# A nanobody against ribonuclease P protein component 1

Our target is ribonuclease P protein component 1 from Cuniculiplasma divulgatum: MVYNIYGEEYLGRKITVLNSKNRQLLGVTGIVVKETKNMFSIEKSDMVRQIPKDSCDFNVNVEGTNYLIKGNLIRYRPENRLKELRKINKNLRRMN

Our starting nanobody, numbered sequentially along its chain, is: EVQLVESGGGLVQAGGSLRLSCVASGITFSRAVMAWYRQPPGNERDWVATILLDETLYADSVKGRFTVSRDNAKNTLYLQMNSLEPEDTATYYCWDVNNEIWGQGTLVTVSS

Computed backbone of the complex, before any changes:
Amino acid sequence: MVYNIYGEEYLGRKITVLNSKNRQLLGVTGIVVKETKNMFSIEKSDMVRQIPKDSCDFNVNVEGTNYLIKGNLIRYRPENRLKELRKINKNLRRMN
Amino acid sequence: EVQLVESGGGLVQAGGSLRLSCVASGITFSRAVMAWYRQPPGNERDWVATILLDETLYADSVKGRFTVSRDNAKNTLYLQMNSLEPEDTATYYCWDVNNEIWGQGTLVTVSS
């Protein structure tokens, strides 16, 4: 089975905001401590921030490997994302 | 230690082209997530483009006009800017995403 970053568990992973409609979020980085359908909660230096998925693009690091993910494609609860991978991949191809 | 040095900025007339370079040292460049951002005078910093391996992402405002690329042998990130507009006037920064390191920037001025 081919590895797909969009099916990965993001809890405990380091993520960084690459682009956001809210410019104050640009470059914000931290460890994912909670994920909901619409948000990441990330922690750095004992501070937790809420980051909306649909307005951001991210870098995620998984076991030393970097990946790029589009936040608007992952608006699912983590437990549902695996069964939505076909839709995610279809939308990713259409967005280029 | 990680260092990023941008170059290639300057004054150019609208419709012209420039190629920016960012030389990196102290990192494993071939696997790095590298990005270009820009800060127009008096305004907030904007995202321009990101590159990881062969994957690239661009801001809508620069798609089709700008191309990010890299030369791993030279540890150099490039931004080719074509069809420049006065709105592209800004200080351009390269950014090493995972090390959270910015370069000092290079100024691009596009005159009408």
């Amino acid at each position: 089975m081919v590895y797909n970053i969009y099916g990965e568990e993001y809890l405990g992973r380091k993520i960084t905001v690459l682009n956001s409609k809210n410019r104050q979020l640009l470059g914000v980085t931290g460890i994912v401590v909670k994920e909901t359908k619409n948000m990441f909660s990330i922690e750095k230096s004992d501070m937790v921030r809420q980051i909306p998925k649909d307005s951001c693009d991210f870098n995620v690091n998984v076991e030393g490997t970097n990946y790029l993910i589009k936040g608007n494609l992952i608006r699912y609860r983590p437990e549902n994302r695996l069964k939505e991978l076909r839709k995610i991949n279809k939308n990713l191809r259409r967005m280029n | 230690e990680v260092q990023l040095v941008e170059s290639g900025g300057g004054l150019v007339q609208a419709g012209g082209s420039l190629r920016l370079s960012c030389v990196a040292s102290g990192i494993t460049f071939s696997r790095a997530v590298m990005a270009w951002y820009r800060q127009p005078p008096g305004n907030e910093r904007d995202w321009v483009a990101t590159i990881l391996l062969d994957e690239t992402l661009y801001a809508d405002s620069v798609k089709g006009r700008f191309t990010v690329s890299r030369d791993n042998a030279k540890n150099t990130l490039y931004l080719q800017m074509n069809s420049l507009e006065p709105e592209d006037t800004a200080t351009y920064y390269c950014w090493d995403v995972n090390n959270e390191i910015w370069g000092q920037g290079t100024l691009v001025t596009v005159s009408s």

Every structure here, and every gain, loss or tie in binding, is a computational estimate rather than a measurement.

## CDR2 and the neighbouring loops

We begin with a mutant carrying L52D, L57V, N98L and E100D, and the takeaway is that predicted binding deteriorates sharply. In the parent sequence, our best design so far, Leu52 lies against target Asn66, Tyr67 and Leu68, and Leu57 also meets that leucine. Binder Asn98 hydrogen-bonds to target Asn59 and Asn66, while binder Glu100 touches target Thr29 and pairs with Lys44. The mutant has no reliable pose, and we cannot single out a replacement to blame.

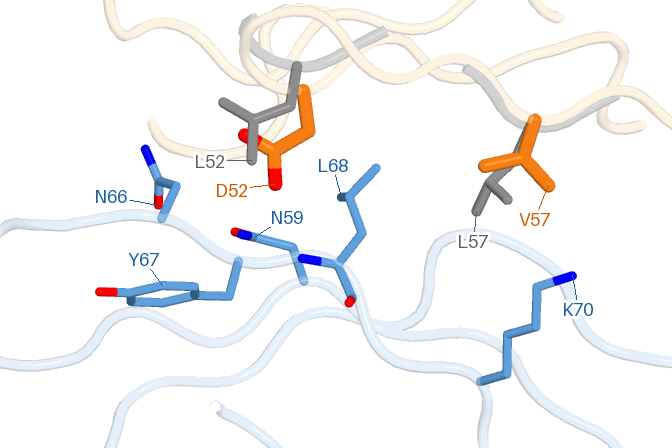
L52D and L57V are laid onto the parent's pose near target Asn66, Tyr67 and Leu68, with old side chains gray, new ones orange and target residues blue. Each close-up shows one of several predicted models, with close polar atoms joined by dashes; the description keeps to bonds found in a majority of the models.

Next come V33P, L52H, E55I and N98S. Versus the parent sequence, this mutant is predicted to bind far worse. Binder Val33 in CDR1 normally rests on target Asn66, and binder Glu55 in CDR2 on target Leu68. All four replacements disturb contacts with the same stretch of target, which may explain why no convincing complex emerges.

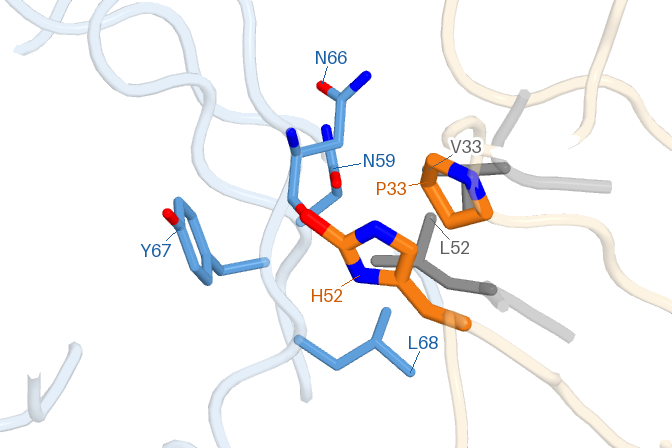
L52H and V33P appear beside target Asn59, Asn66, Tyr67 and Leu68.

## Around binder position 97

V97E, on its own, is strongly unfavorable for predicted binding. Binder Val97, in CDR3, nestles against target Thr16, Leu18 and Asn59. The mutant cannot be placed with confidence, plausibly because a carboxylate would have to shed water against a partly nonpolar surface.

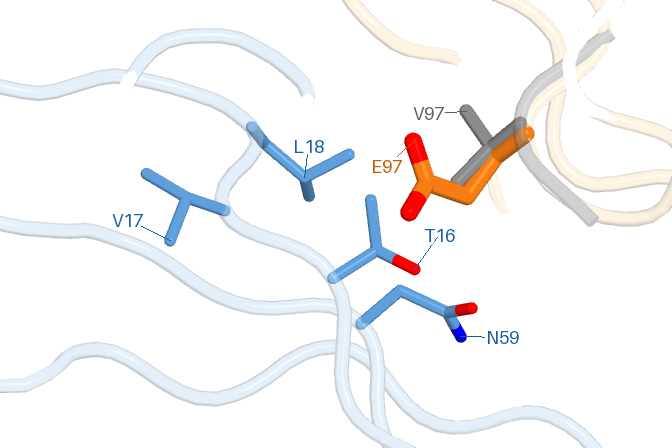
V97E is laid onto the parent's pose beside target Thr16, Val17, Leu18 and Asn59.

For R31H, V33I, T50Q and N98L together, the computed effect is a large loss. In the parent sequence, Arg31 only grazes target Thr65 and Asn66, while Thr50 sits against target Leu18 and Leu68. Glutamine puts a longer polar group by those leucines, and leucine at binder position 98 cannot make asparagine's side-chain hydrogen bonds. Either could hurt, but without a dependable pose the cause stays open.

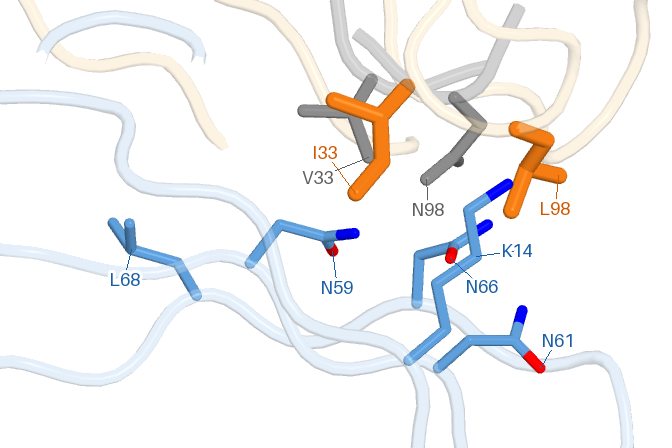
N98L and V33I are drawn near target Asn59, Asn61 and Asn66.

Here's the takeaway for V97S: predicted binding falls steeply. Again there is no trustworthy pose. Serine is small and uncharged, so charge cannot be the whole story here. Both serine and glutamate give up valine's branched hydrocarbon, which suggests that the patch around target Leu18 needs nonpolar cover.

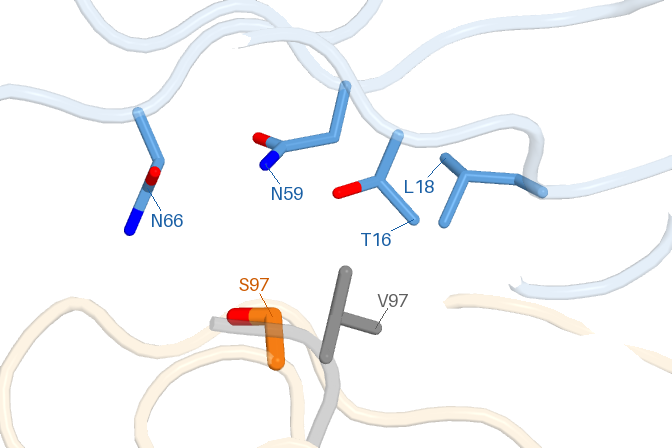
V97S is shown with target Thr16, Leu18 and Asn59.

## CDR2 and the edge of CDR3

Against the parent sequence, the mutant with T50I and L52A is expected to bind about equally well. Binder Ile50 now meets target Leu18 and Asn19, and Ala52 keeps only target Leu68 of leucine's former partners. Binder Glu55 gains a salt bridge to target Lys70, while binder Asn98 loses its hydrogen bond to target Asn59. Gains and losses may cancel, and we keep the parent.

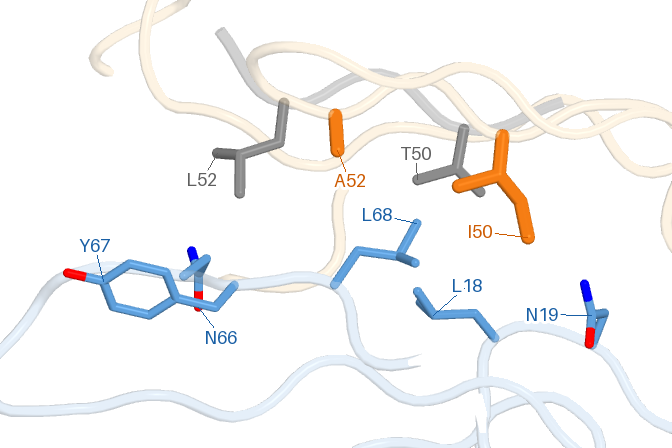
T50I and L52A are displayed with target Leu18, Asn19, Asn66, Tyr67 and Leu68.

E100T is unfavorable for modelled binding. The CDR3 glutamate reaches target Thr29 and Lys44, whereas threonine makes no lasting contact with the target. Binder Asn98 also lets go of target Asn59. Threonine may simply be too short to find a partner.

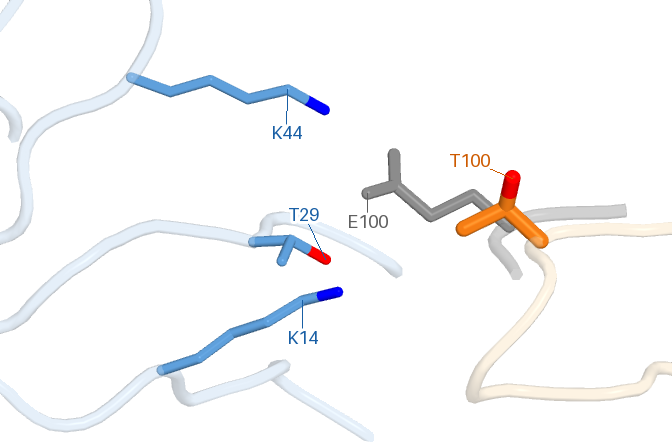
E100T appears near target Lys14, Thr29 and Lys44.

With L52V, the predicted effect is weaker binding. Valine still touches target Asn66 and Leu68 but no longer reaches Tyr67. Nearby contacts shuffle too: binder Leu57 leaves target Leu68, and binder Val97 and Asn98 both lose target Asn59. Size alone is a doubtful explanation, since alanine is tolerated alongside T50I; valine's branching near the backbone may also matter.

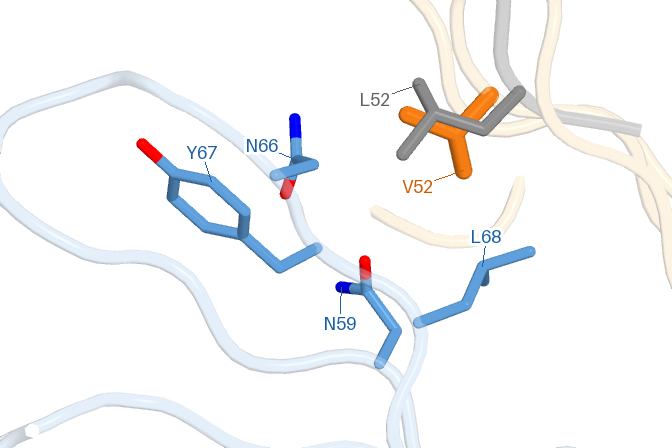
L52V is drawn against target Asn59, Asn66, Tyr67 and Leu68.

Now take R31P with L52I: computed binding deteriorates. The mutant yields no reliable pose. Isoleucine branches near the backbone just as valine does, so it may fit poorly against target residues 66 to 68. But proline could also distort CDR1, and we cannot separate the two.

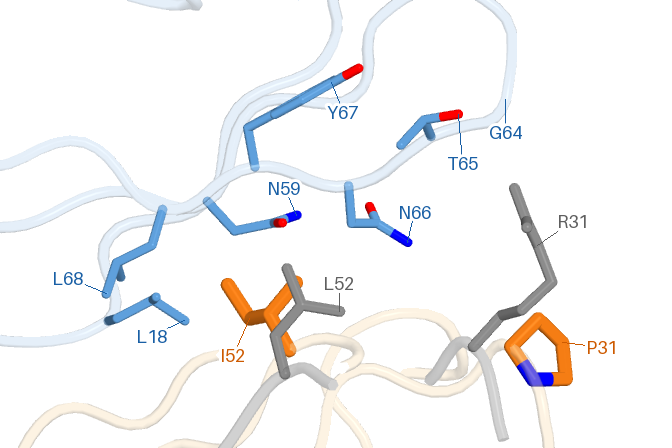
L52I and R31P are shown near target Thr65, Asn66, Tyr67 and Leu68.

Compared with the parent sequence, the mutant combining R31Y, T50L, V97D and E100Q is predicted to bind much worse. We get no credible complex to inspect. Aspartate at binder position 97 is the natural suspect, given the other polar replacements there, though this mutant tells us little about any one change.

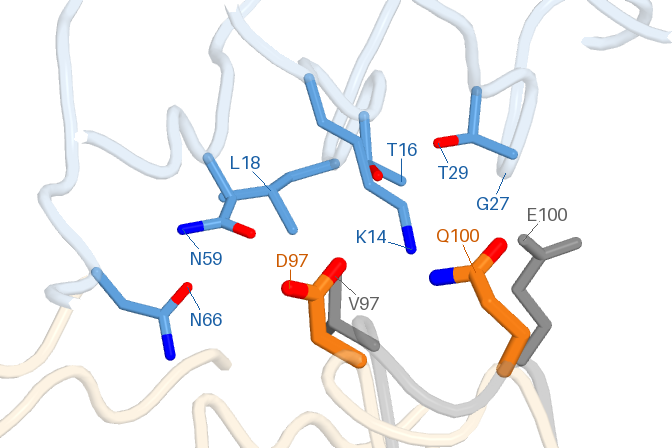
V97D and E100Q are laid onto the parent's pose near target Thr16, Leu18, Gly27 and Thr29.

## Binder positions 100 and 33

E100Q alone is favorable for predicted binding. The binder gives up its salt bridge to target Lys44 and its contact with Thr29, and gains a hydrogen bond to the backbone of target Gly27. Glutamine has glutamate's reach but can donate hydrogen bonds, and this backbone contact appears to be worth more than the ion pair. This mutant becomes the parent sequence.

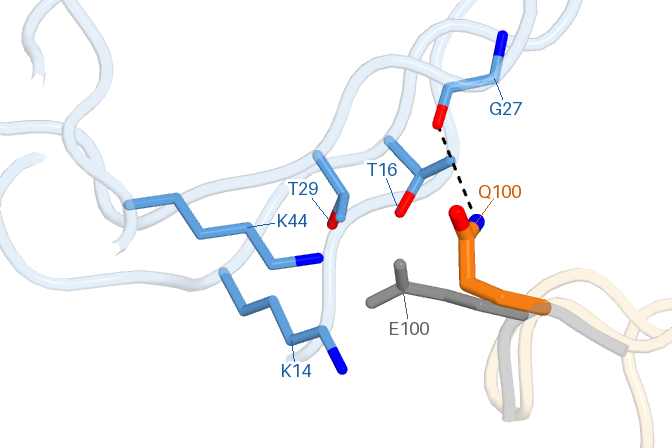
E100Q is displayed among target Gly27, Thr29 and Lys44.

For T28D, V33T, E55V and L57T, the computed effect is tighter binding. Where binder Val33 only leaned on target Asn66, threonine hydrogen-bonds to both Asn59 and Asn66, adding a hydroxyl to a similar shape. Binder position 28 makes no steady contact before or after, Val55 only brushes target Leu68, and Thr57 drops leucine's contacts with target Leu68 and Lys70.

Elsewhere, binder Gln100 picks up target Thr29, binder Trp47 and Thr50 lose target Leu18, and binder Asn98 loses target Asn59. Thr33 is a tempting explanation, but it is not tested alone. All four replacements carry forward.

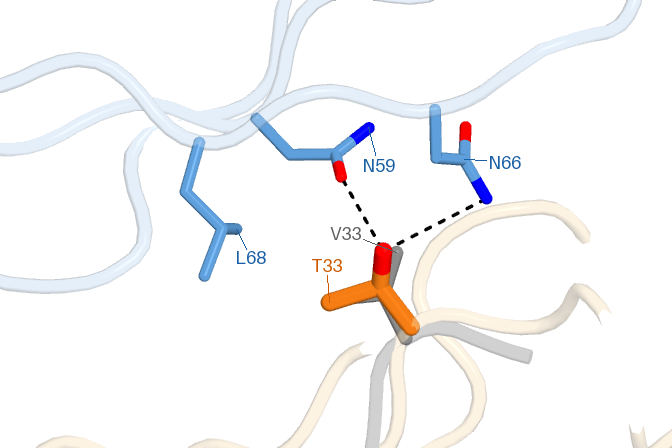
V33T is shown beside target Asn59, Asn66 and Leu68.

The takeaway for T33V with Q100E is that predicted binding weakens. Binder position 33 loses its hydrogen bonds, although binder Glu100 recovers the salt bridge to target Lys44 and binder Asn98 regains target Asn59. That fits the earlier preference for glutamine, so we still cannot isolate threonine's share. The parent sequence stays.

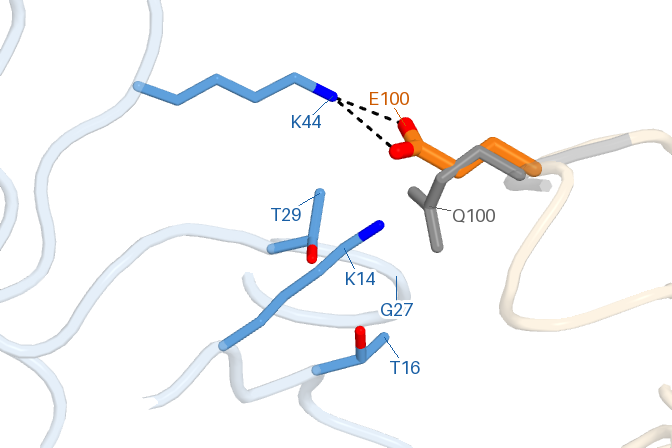
Q100E appears with target Gly27, Thr29 and Lys44.

## Along the target's strands

Versus the parent sequence, L52Y is expected to bind far worse. Binder Leu52 fits along target Asn66, Tyr67 and Leu68, but with tyrosine no dependable pose is found. The rigid ring is probably too bulky for that spot.

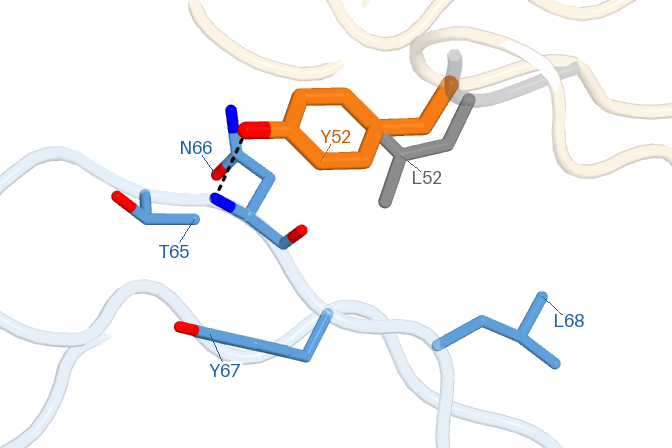
L52Y is drawn near target Thr65, Asn66, Tyr67 and Leu68.

W95F with N98H is favorable for modelled binding. In CDR3, the smaller Phe95 keeps tryptophan's contact with target Gly27 but loses Thr16. Binder His98 retains a backbone hydrogen bond to target Lys14, and trades the one to Asn66 for ring contacts with target Lys14 and Asn61.

Binder Trp47 also returns to target Leu18 and binder Gln100 bonds to the target's Gly27 backbone again, while binder Thr33 loses its bond to target Asn66. The loop may be seating better, though neither replacement earns the credit alone. Both join the parent sequence.

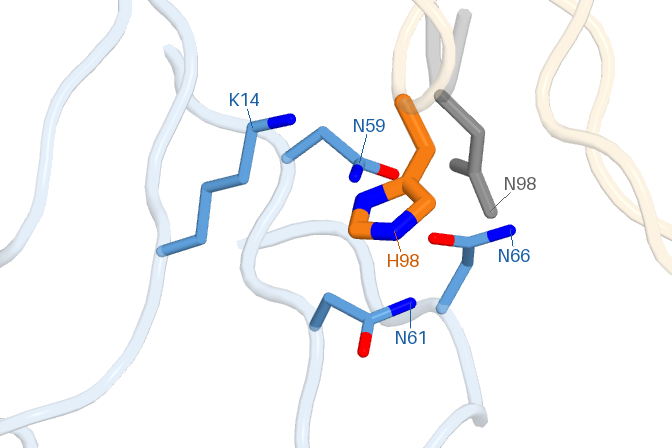
N98H is displayed with target Lys14, Asn59, Asn61 and Asn66.

For A32P with H98N, the predicted effect is roughly neutral. Proline in CDR1, like alanine, just skims target Asn66. Binder Asn98 and Thr33 regain hydrogen bonds to that residue, while the histidine's contacts disappear, as do the backbone hydrogen bonds involving binder Arg31 and Gln100. The tie suggests histidine is not essential, at least alongside Pro32, and we keep the parent.

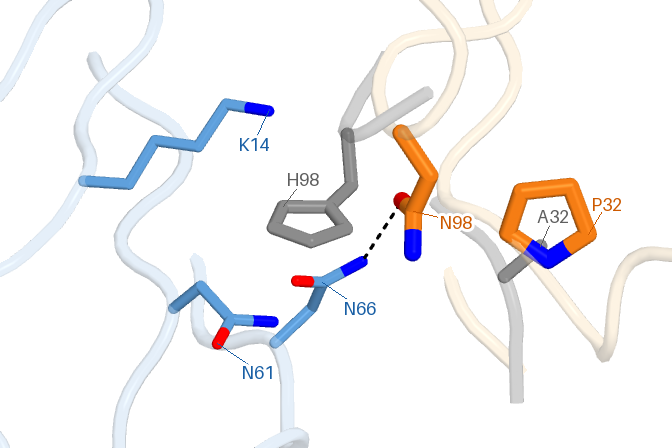
H98N and A32P are shown near target Lys14, Asn61 and Asn66.

## The whole interface

Our best design carries T28D, V33T, E55V, L57T, W95F, N98H and E100Q. It is predicted to bind far better than the starting nanobody, with moderate confidence in the modelled interface.

Its sequence is: EVQLVESGGGLVQAGGSLRLSCVASGIDFSRATMAWYRQPPGNERDWVATILLDVTTYADSVKGRFTVSRDNAKNTLYLQMNSLEPEDTATYYCFDVHNQIWGQGTLVTVSS

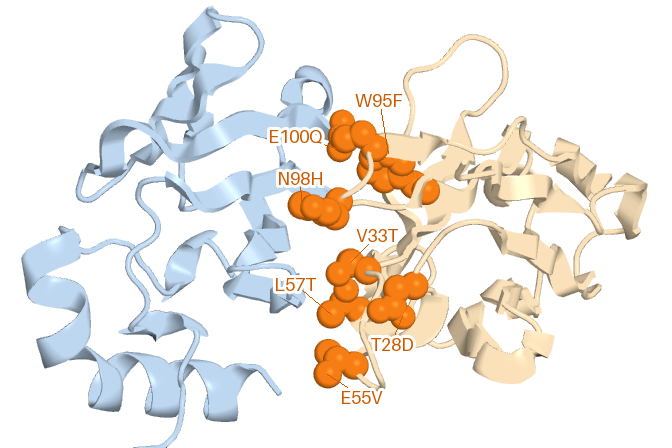
The final complex shows the target in pale blue and the binder in pale orange, with side chains that differ from the start as orange spheres.

So what does this target want? The predictions favor nonpolar side chains on its strands: valine at binder position 97 over target Thr16, Leu18 and Asn59, and leucine at binder position 52 along target residues 66 to 68. They argue against polar or acidic residues at 97, and against valine or tyrosine at 52.

Around those anchors, they favor neutral hydrogen-bonding groups. Glutamine at binder position 100, reaching the target's Gly27 backbone, is the best-supported choice, ahead of glutamate and the shorter threonine. Binder Thr33 against target Asn59, Phe95 over target Gly27 and His98 beside target Lys14 and Asn61 are favored only as parts of combinations.

The framework supplies the rest: binder Tyr37 and Trp47 meet target Leu18 and its neighbours, while binder Glu44 and Asp46 engage target Arg23. Those positions are never varied, so the models give us reason to keep them, but no ranking of alternatives.